The target was a UspA domain-containing protein from Candidatus Coatesbacteria.

Target sequence: MFKKILIATDGSEYAVRAAEVALDLAHKTGARVLVLSVIDAGVLGDFHGESEKERARVERDMRLAAEGNVEYVLRLAADVGVEATGHVLTGRPNIEMVNLTNSEAADLIVLGRHRRRSIGRIMRSDLAVRLMEDLDCSILVVV

Starting minibinder sequence: NELELEFYINSKKKNDTVTEARKIIVESEPGSTDIILRIFFKSGKKVIVKVKTYEEAIKIIEESVKKVKQ

Modelled complex:
Amino acid sequence: MFKKILIATDGSEYAVRAAEVALDLAHKTGARVLVLSVIDAGVLGDFHGESEKERARVERDMRLAAEGNVEYVLRLAADVGVEATGHVLTGRPNIEMVNLTNSEAADLIVLGRHRRRSIGRIMRSDLAVRLMEDLDCSILVVV
Amino acid sequence: NELELEFYINSKKKNDTVTEARKIIVESEPGSTDIILRIFFKSGKKVIVKVKTYEEAIKIIEESVKKVKQ
């Protein structure tokens, strides 16, 4: 049914919850998992006015955090016996998500959503529909 | 209350048929271990299905996705 599931994680409790749901689904369906964390290039750009040493340190810290976020989910995958690979990319999160999905031929993307009613939550629902226009795969949103 | 999933089913087909689901909402029934599936079809039709286990819900979702991909 599903063969390759992409899990996007930013380390938040909502992303971790979504990852747990995705891994349970992967275990039950025999799917493999891709774990993605994106270093947001827009955030790195906010440090243009800082010294080169400060920018390098911020970039290193963001990379270490992204790697840790991916490693955490990979350990969850190992705990349930799901085959998984980790990916840390730099760029715009939506673009990098679409690119990896297409290049790896993932057939499901799993996203987490904050339950509170907010503009961000509303946009996240619209985002899933908009992402589907650029993709051939399905999307699961975990609330 | 403990489980809420929104499954968006992607299909390249432009035809809108009664049997092609576009969205399935899966949630726990309050005060119960039962699971409710709210199935939204491309035609606009809505169907509610109640199952006892998550595994039963997964099977329904898999069947819905299989139909859309054909």

All structures and outcomes here came from predicting each complex and assessing its interface by computer, not from measurement.

## Variant 1

E4R, D16E and I58L together ranked higher than the starting design and became the reference, the design on which further mutations were made. In the binder's first strand, R4 kept the glutamate's backbone hydrogen bonding and packing with target V143. On the helix, L58 reached target K28 as well as L25, while loop position 16 had no stable contact either way. Broader helix packing may have helped, though no mutation was tested alone.

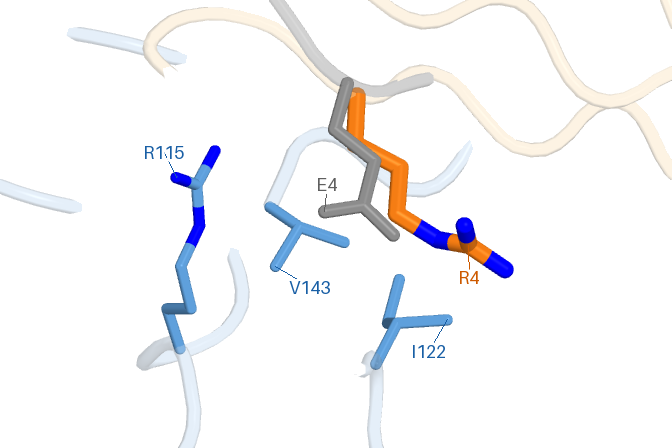
E4R near target R115, I122 and V143, with the old side chain gray, the new one orange and target residues blue. Here and below, any dashes link polar atoms that lie close in one sampled model; the text goes by what most predictions agree on, which may be fewer bonds.

## Variant 2

L5F, L58W and V65I were expected to reduce affinity. F5 met the same target residues as leucine had (V21, L140 and V142), W58 traded target K28 for L140, and I65 gained target F2. Binder E2 lost its backbone hydrogen bond to target R17. The bulkier side chains perhaps fitted less comfortably despite the new hydrophobic contacts.

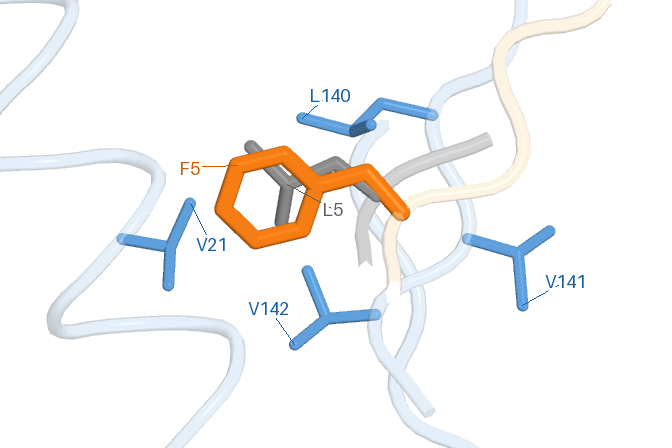
L5F beside target V21, L140, V141 and V142.

## Variant 3

With I9V and N10D, the design ranked far lower. I9 had only grazed the target, but N10 had packed against target M132, D136 and C137 and hydrogen-bonded to L135, C137 and S138. Neither replacement held a contact, and the binder shifted. Aspartate cannot donate hydrogen bonds to backbone carbonyls as asparagine can, and target D136 might repel it, making N10D the likelier cause.

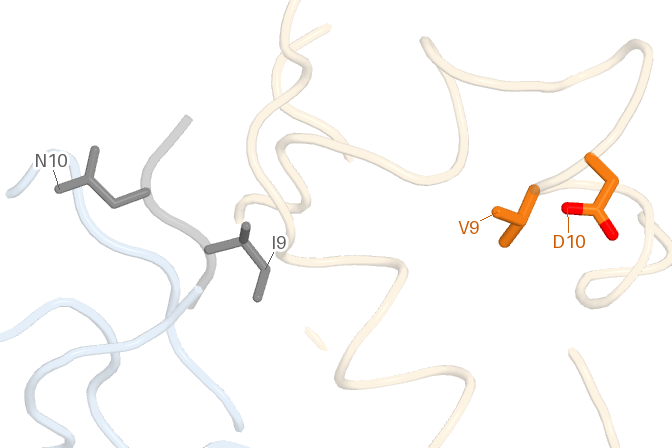
N10D and I9V, with the old binder superimposed on the new pose.

## Variant 4

Combining N1D, F7Y and N10D gave a lower ranking. Position 1 stayed out of contact, Y7 lost the phenylalanine's packing against target F2 and L140, and D10 again lost the asparagine's network. The binder adopted a different pose. Two displaced binders sharing N10D suggested that the amide helped fix the strand's position.

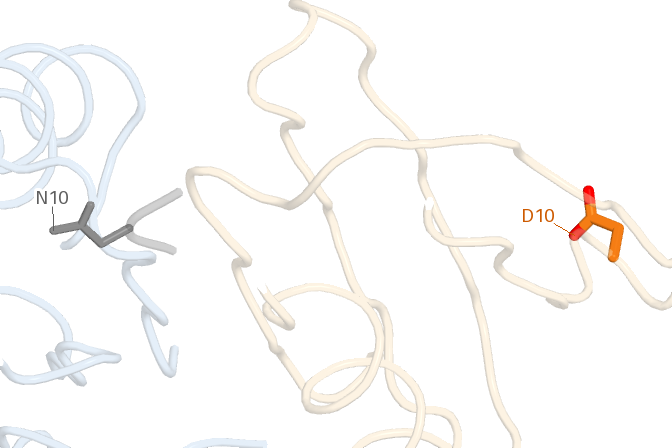
N10D, with the earlier binder overlaid on the new pose.

## Variant 5

Y8M with E55I was expected to reduce affinity sharply. Y8 had lain against target A128, M132 and V141 while pairing its backbone with I139, and E55 had formed a salt bridge with target K28. The variant could not be placed reliably, so its contacts were unknown. A flexible methionine may have been a poor substitute for a broad ring on that hydrophobic patch.

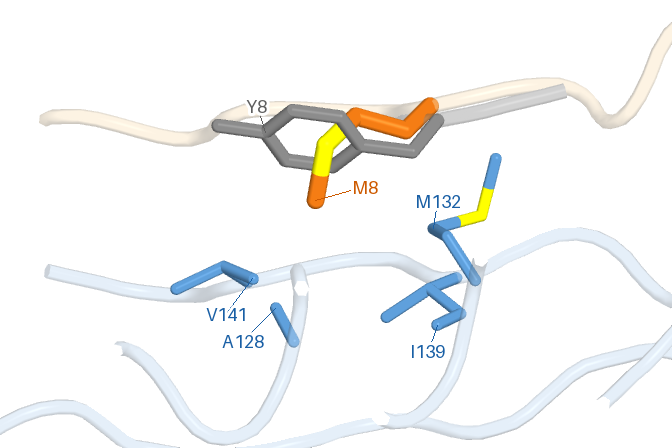
Y8M with target A128, M132, I139 and V141.

## Variant 6

The variant carrying N1E, E6N and E62D ranked much lower, and no trustworthy binding mode emerged. In the reference, E6 had joined a salt bridge to target R113 with backbone pairing to V141, E62 had rested on target M1, and N1 had no lasting contact. Removing the charge opposite R113 was a plausible cause, although shortening residue 62 could have contributed.

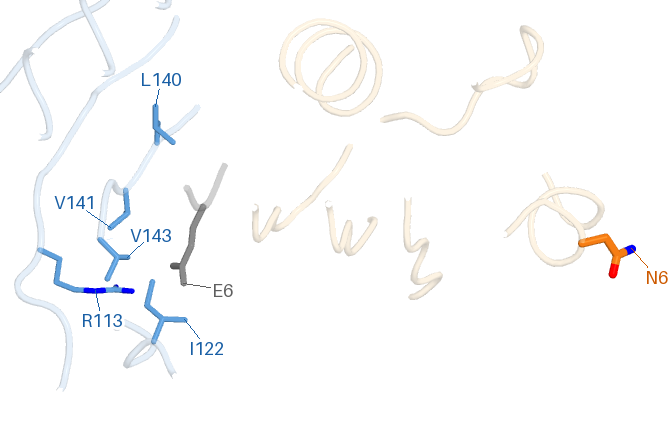
E6N, overlaid on the reference pose, with target R113, I122, L140, V141 and V143.

## Variant 7

L3Y, E55K and L58M ranked lower than the reference. Reversing the charge at position 55 removed the salt bridge and packing with target K28. M58 only brushed target L25, where leucine had engaged both L25 and K28, and Y3 lost a faint contact with target R17. The helix seemed to have loosened its hold.

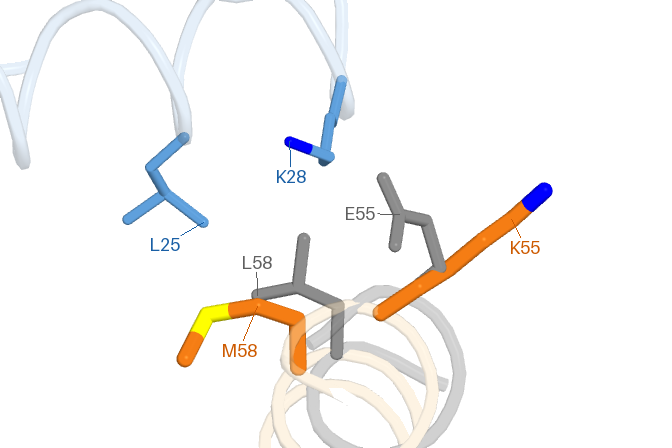
L58M and E55K opposite target L25 and K28.

## Variant 8

Reduced affinity was predicted for L3A with L58I. A3 exchanged a marginal contact with target R17 for others with V142 and V143. Restoring isoleucine at 58 kept target L25 but dropped K28, while binder E55 lost its salt bridge and E2 its hydrogen bond. This fitted a preference for leucine at 58, possibly because its branch lies farther from the backbone.

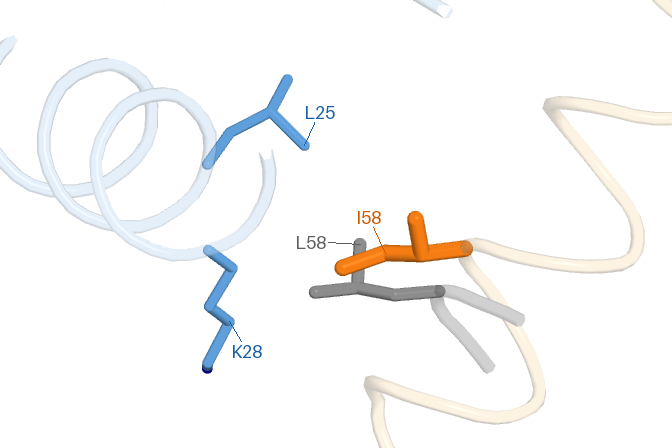
L58I next to target L25 and K28.

## Variant 9

E2K and Y54P left the ranking essentially unchanged and were not kept. K2 gave up the backbone hydrogen bond to target R17 and skimmed R115 and V143 instead. P54 lost the tyrosine's slight contact with target D24. Binder E55 also parted from target K28 while L58 gained T29, suggesting that the salt bridge was dispensable or its loss was offset.

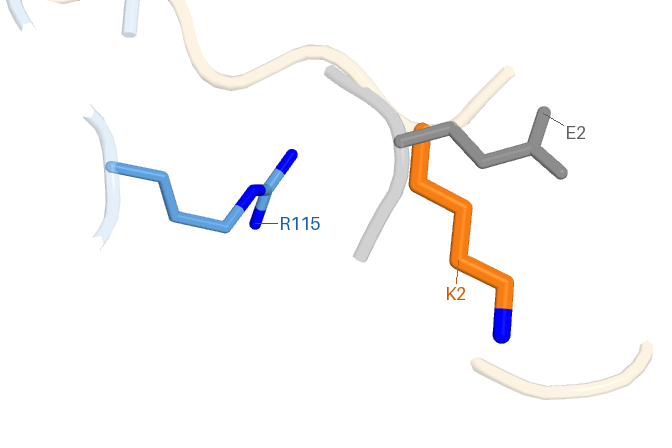
E2K near target R115.

## Variant 10

E55D plus V68A was expected to enhance affinity, and this variant became the reference. The shorter D55 only grazed target K28, without a salt bridge. Position 68 had no stable target contact before or after, but nearby binder V65 now packed against target F2. Alanine suits helices and may have let this end settle, although the contacts did not clearly explain the gain.

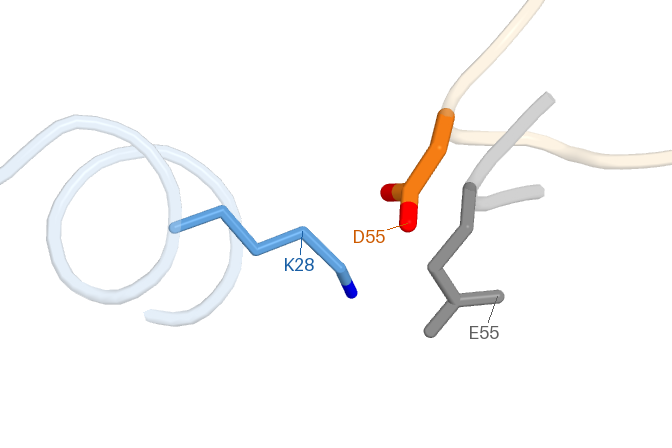
E55D beside target K28.

## Variant 11

Introducing E6W, I9H and K12Y ranked the design far lower, with no dependable pose. I9 and K12 had touched the target only lightly, whereas E6 had held the salt bridge to target R113 and packed against V143. As in variant 6, losing that carboxylate was a reasonable suspect, here alongside considerable added bulk.

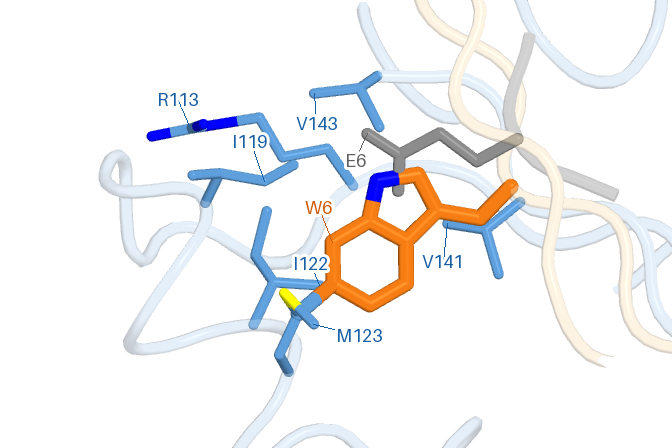
E6W among target R113, I119, I122, M123, V141 and V143.

## Variant 12

A large drop in affinity was predicted for R4W, Y54F and K66H. W4 kept the backbone pairing with target V143 but lost the packing against it, and removing a positive charge near target R113 evidently did not compensate. Position 54 lost light contacts with target V21, D24 and K28, as did position 66 with M1. These modest changes hardly explained so large an effect.

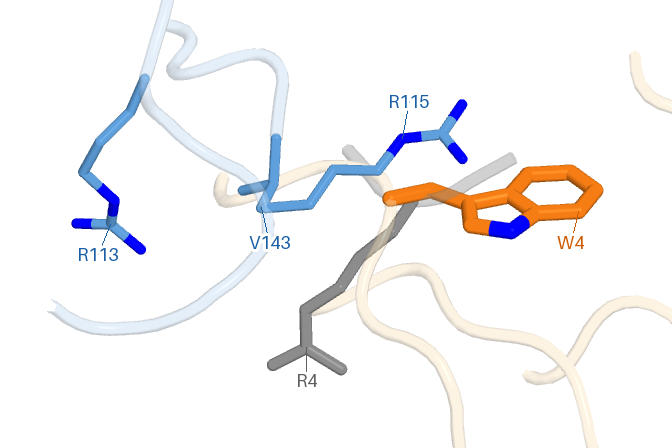
R4W with target R113, R115 and V143.

## Variant 13

S43G and K66E ranked about level with the reference, which was retained. Loop position 43 remained out of contact, and E66 brushed target M1 just as lysine had. Binder D55 gained a salt bridge to target K28 without evident benefit, another hint that this pair counted for little.

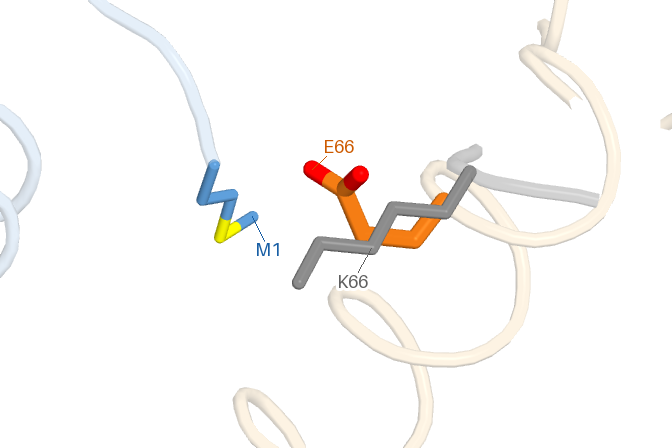
K66E near target M1.

## Variant 14

Predicted affinity hardly moved with E2Y and L5Q, and neither was carried forward. Y2 lost the backbone hydrogen bond that E2 made to target R115 in this reference. Q5 still packed against target V21 and L140, while binder L3 picked up V142 and R17. Glutamine's methylene groups and the neighbouring leucine may together have covered for L5.

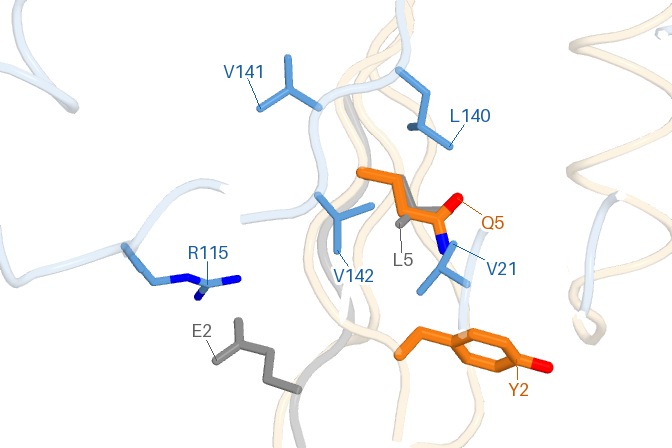
L5Q and E2Y with target V21, R115, L140, V141 and V142.

## Variant 15

E6W, F7W and I9R ranked far below the reference, and the binder's placement became uncertain. The mutations replaced the salt-bridge partner of target R113, enlarged a side chain resting on target L140, and put a charge where isoleucine had skimmed target M132 and S138. Any could have mattered, but this was the third variant to lose both E6 and a reliable pose.

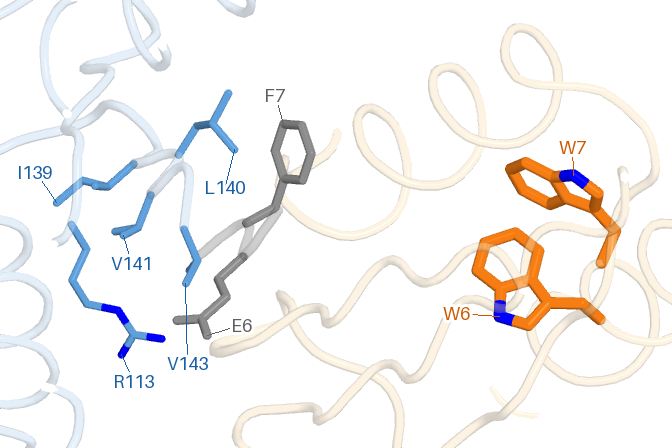
E6W and F7W, superimposed on the reference pose, with target R113, I139, L140, V141 and V143.

## Variant 16

Y8A and N10H were expected to reduce affinity greatly. A8 retained backbone pairing with target I139 and contact with M132, but no longer reached A128 or V141. H10 stayed against target D136 and C137, yet lost the hydrogen bonds to the backbone of M132, L135 and C137. Binder E6 also lost its salt bridge. Strand pairing apparently needed the support of these side chains.

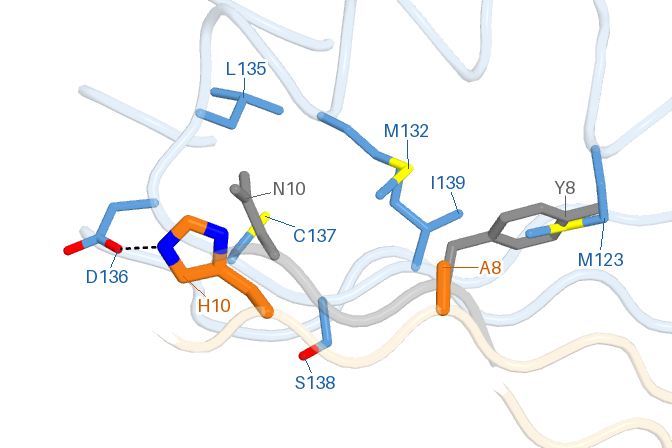
N10H and Y8A with target M123, M132 and L135 through I139.

## Variant 17

The pair L5V and Y54F ranked much lower. V5 kept target L140 and V142 but fell short of V21, and F54 remained marginal. Binder F7 gained packing, while N10 lost target D136 and V65 lost target F2. Valine's shorter reach might have mattered, but Y54F had also appeared in variant 12. Since Y54P was tolerated in an earlier reference, a simple need for the tyrosine hydroxyl did not fit, and the cause stayed unresolved.

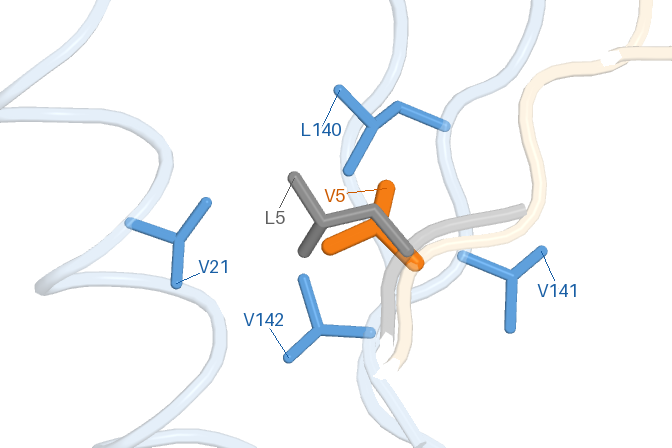
L5V beside target V21, L140, V141 and V142.

## Variant 18

N1D, F7A and K66E ranked higher and were adopted. D1 grazed target R17, and A7 kept only faint contact with I139 and L140, where phenylalanine had packed against L140. E66 now packed against target M1 and hydrogen-bonded to its backbone, and binder E62 reached target F2. Binder D55 bridged to target K28, though close to the like-charged D24. K66E had brought no gain in variant 13, so the smaller residue 7 may have let the helix approach.

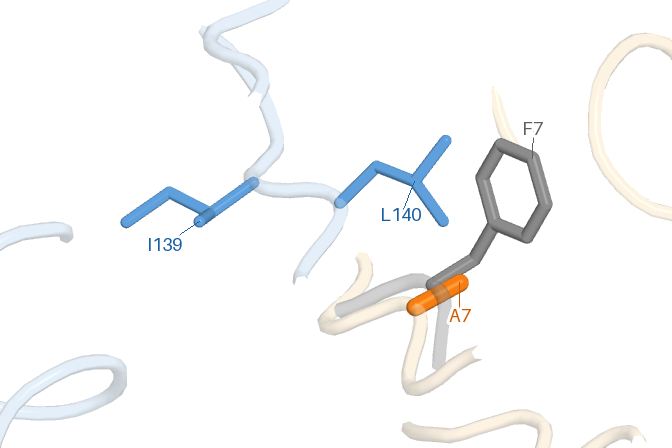
F7A next to target I139 and L140.

## The resulting design

Variant 18 was the best overall, ranking far higher than the start and giving a confidently predicted interface. It carried N1D, E4R, F7A, D16E, E55D, I58L, K66E and V68A.

Final sequence: DELRLEAYINSKKKNETVTEARKIIVESEPGSTDIILRIFFKSGKKVIVKVKTYDEALKIIEESVEKAKQ

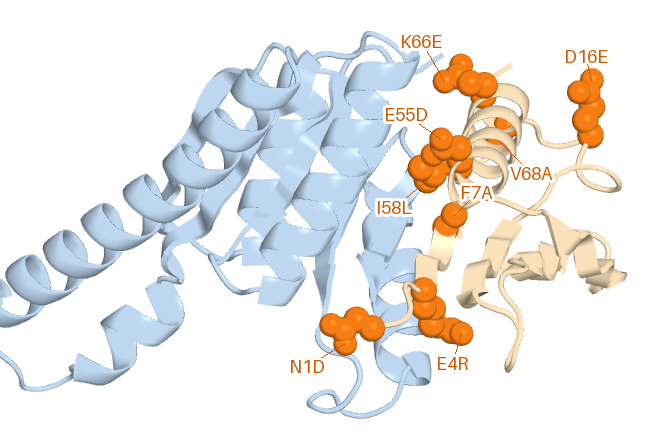
The final complex, with the target pale blue, the binder pale orange and side chains that differ from the start as orange spheres.

The predictions favored a binder strand whose positions 4, 6 and 8 paired with the backbone of target V143, V141 and I139. Although mutations always came in groups, three side chains stood out: a glutamate at 6 for target R113, a tyrosine at 8 over target A128, M132 and V141, and an asparagine at 10 donating hydrogen bonds to the target backbone around L135.

Around that core, the higher-ranking designs had arginine at 4 and leucine at 5 and 58. The best added a small residue at 7, with helix positions 62, 65 and 66 against target M1 and F2. The salt bridge to target K28 appeared optional, though replacing the acid at 55 with lysine or isoleucine accompanied losses. The predictions argued against replacing binder E6, Y8 or N10, against adding aromatic bulk along the strand, and, less clearly, against L5V and Y54F.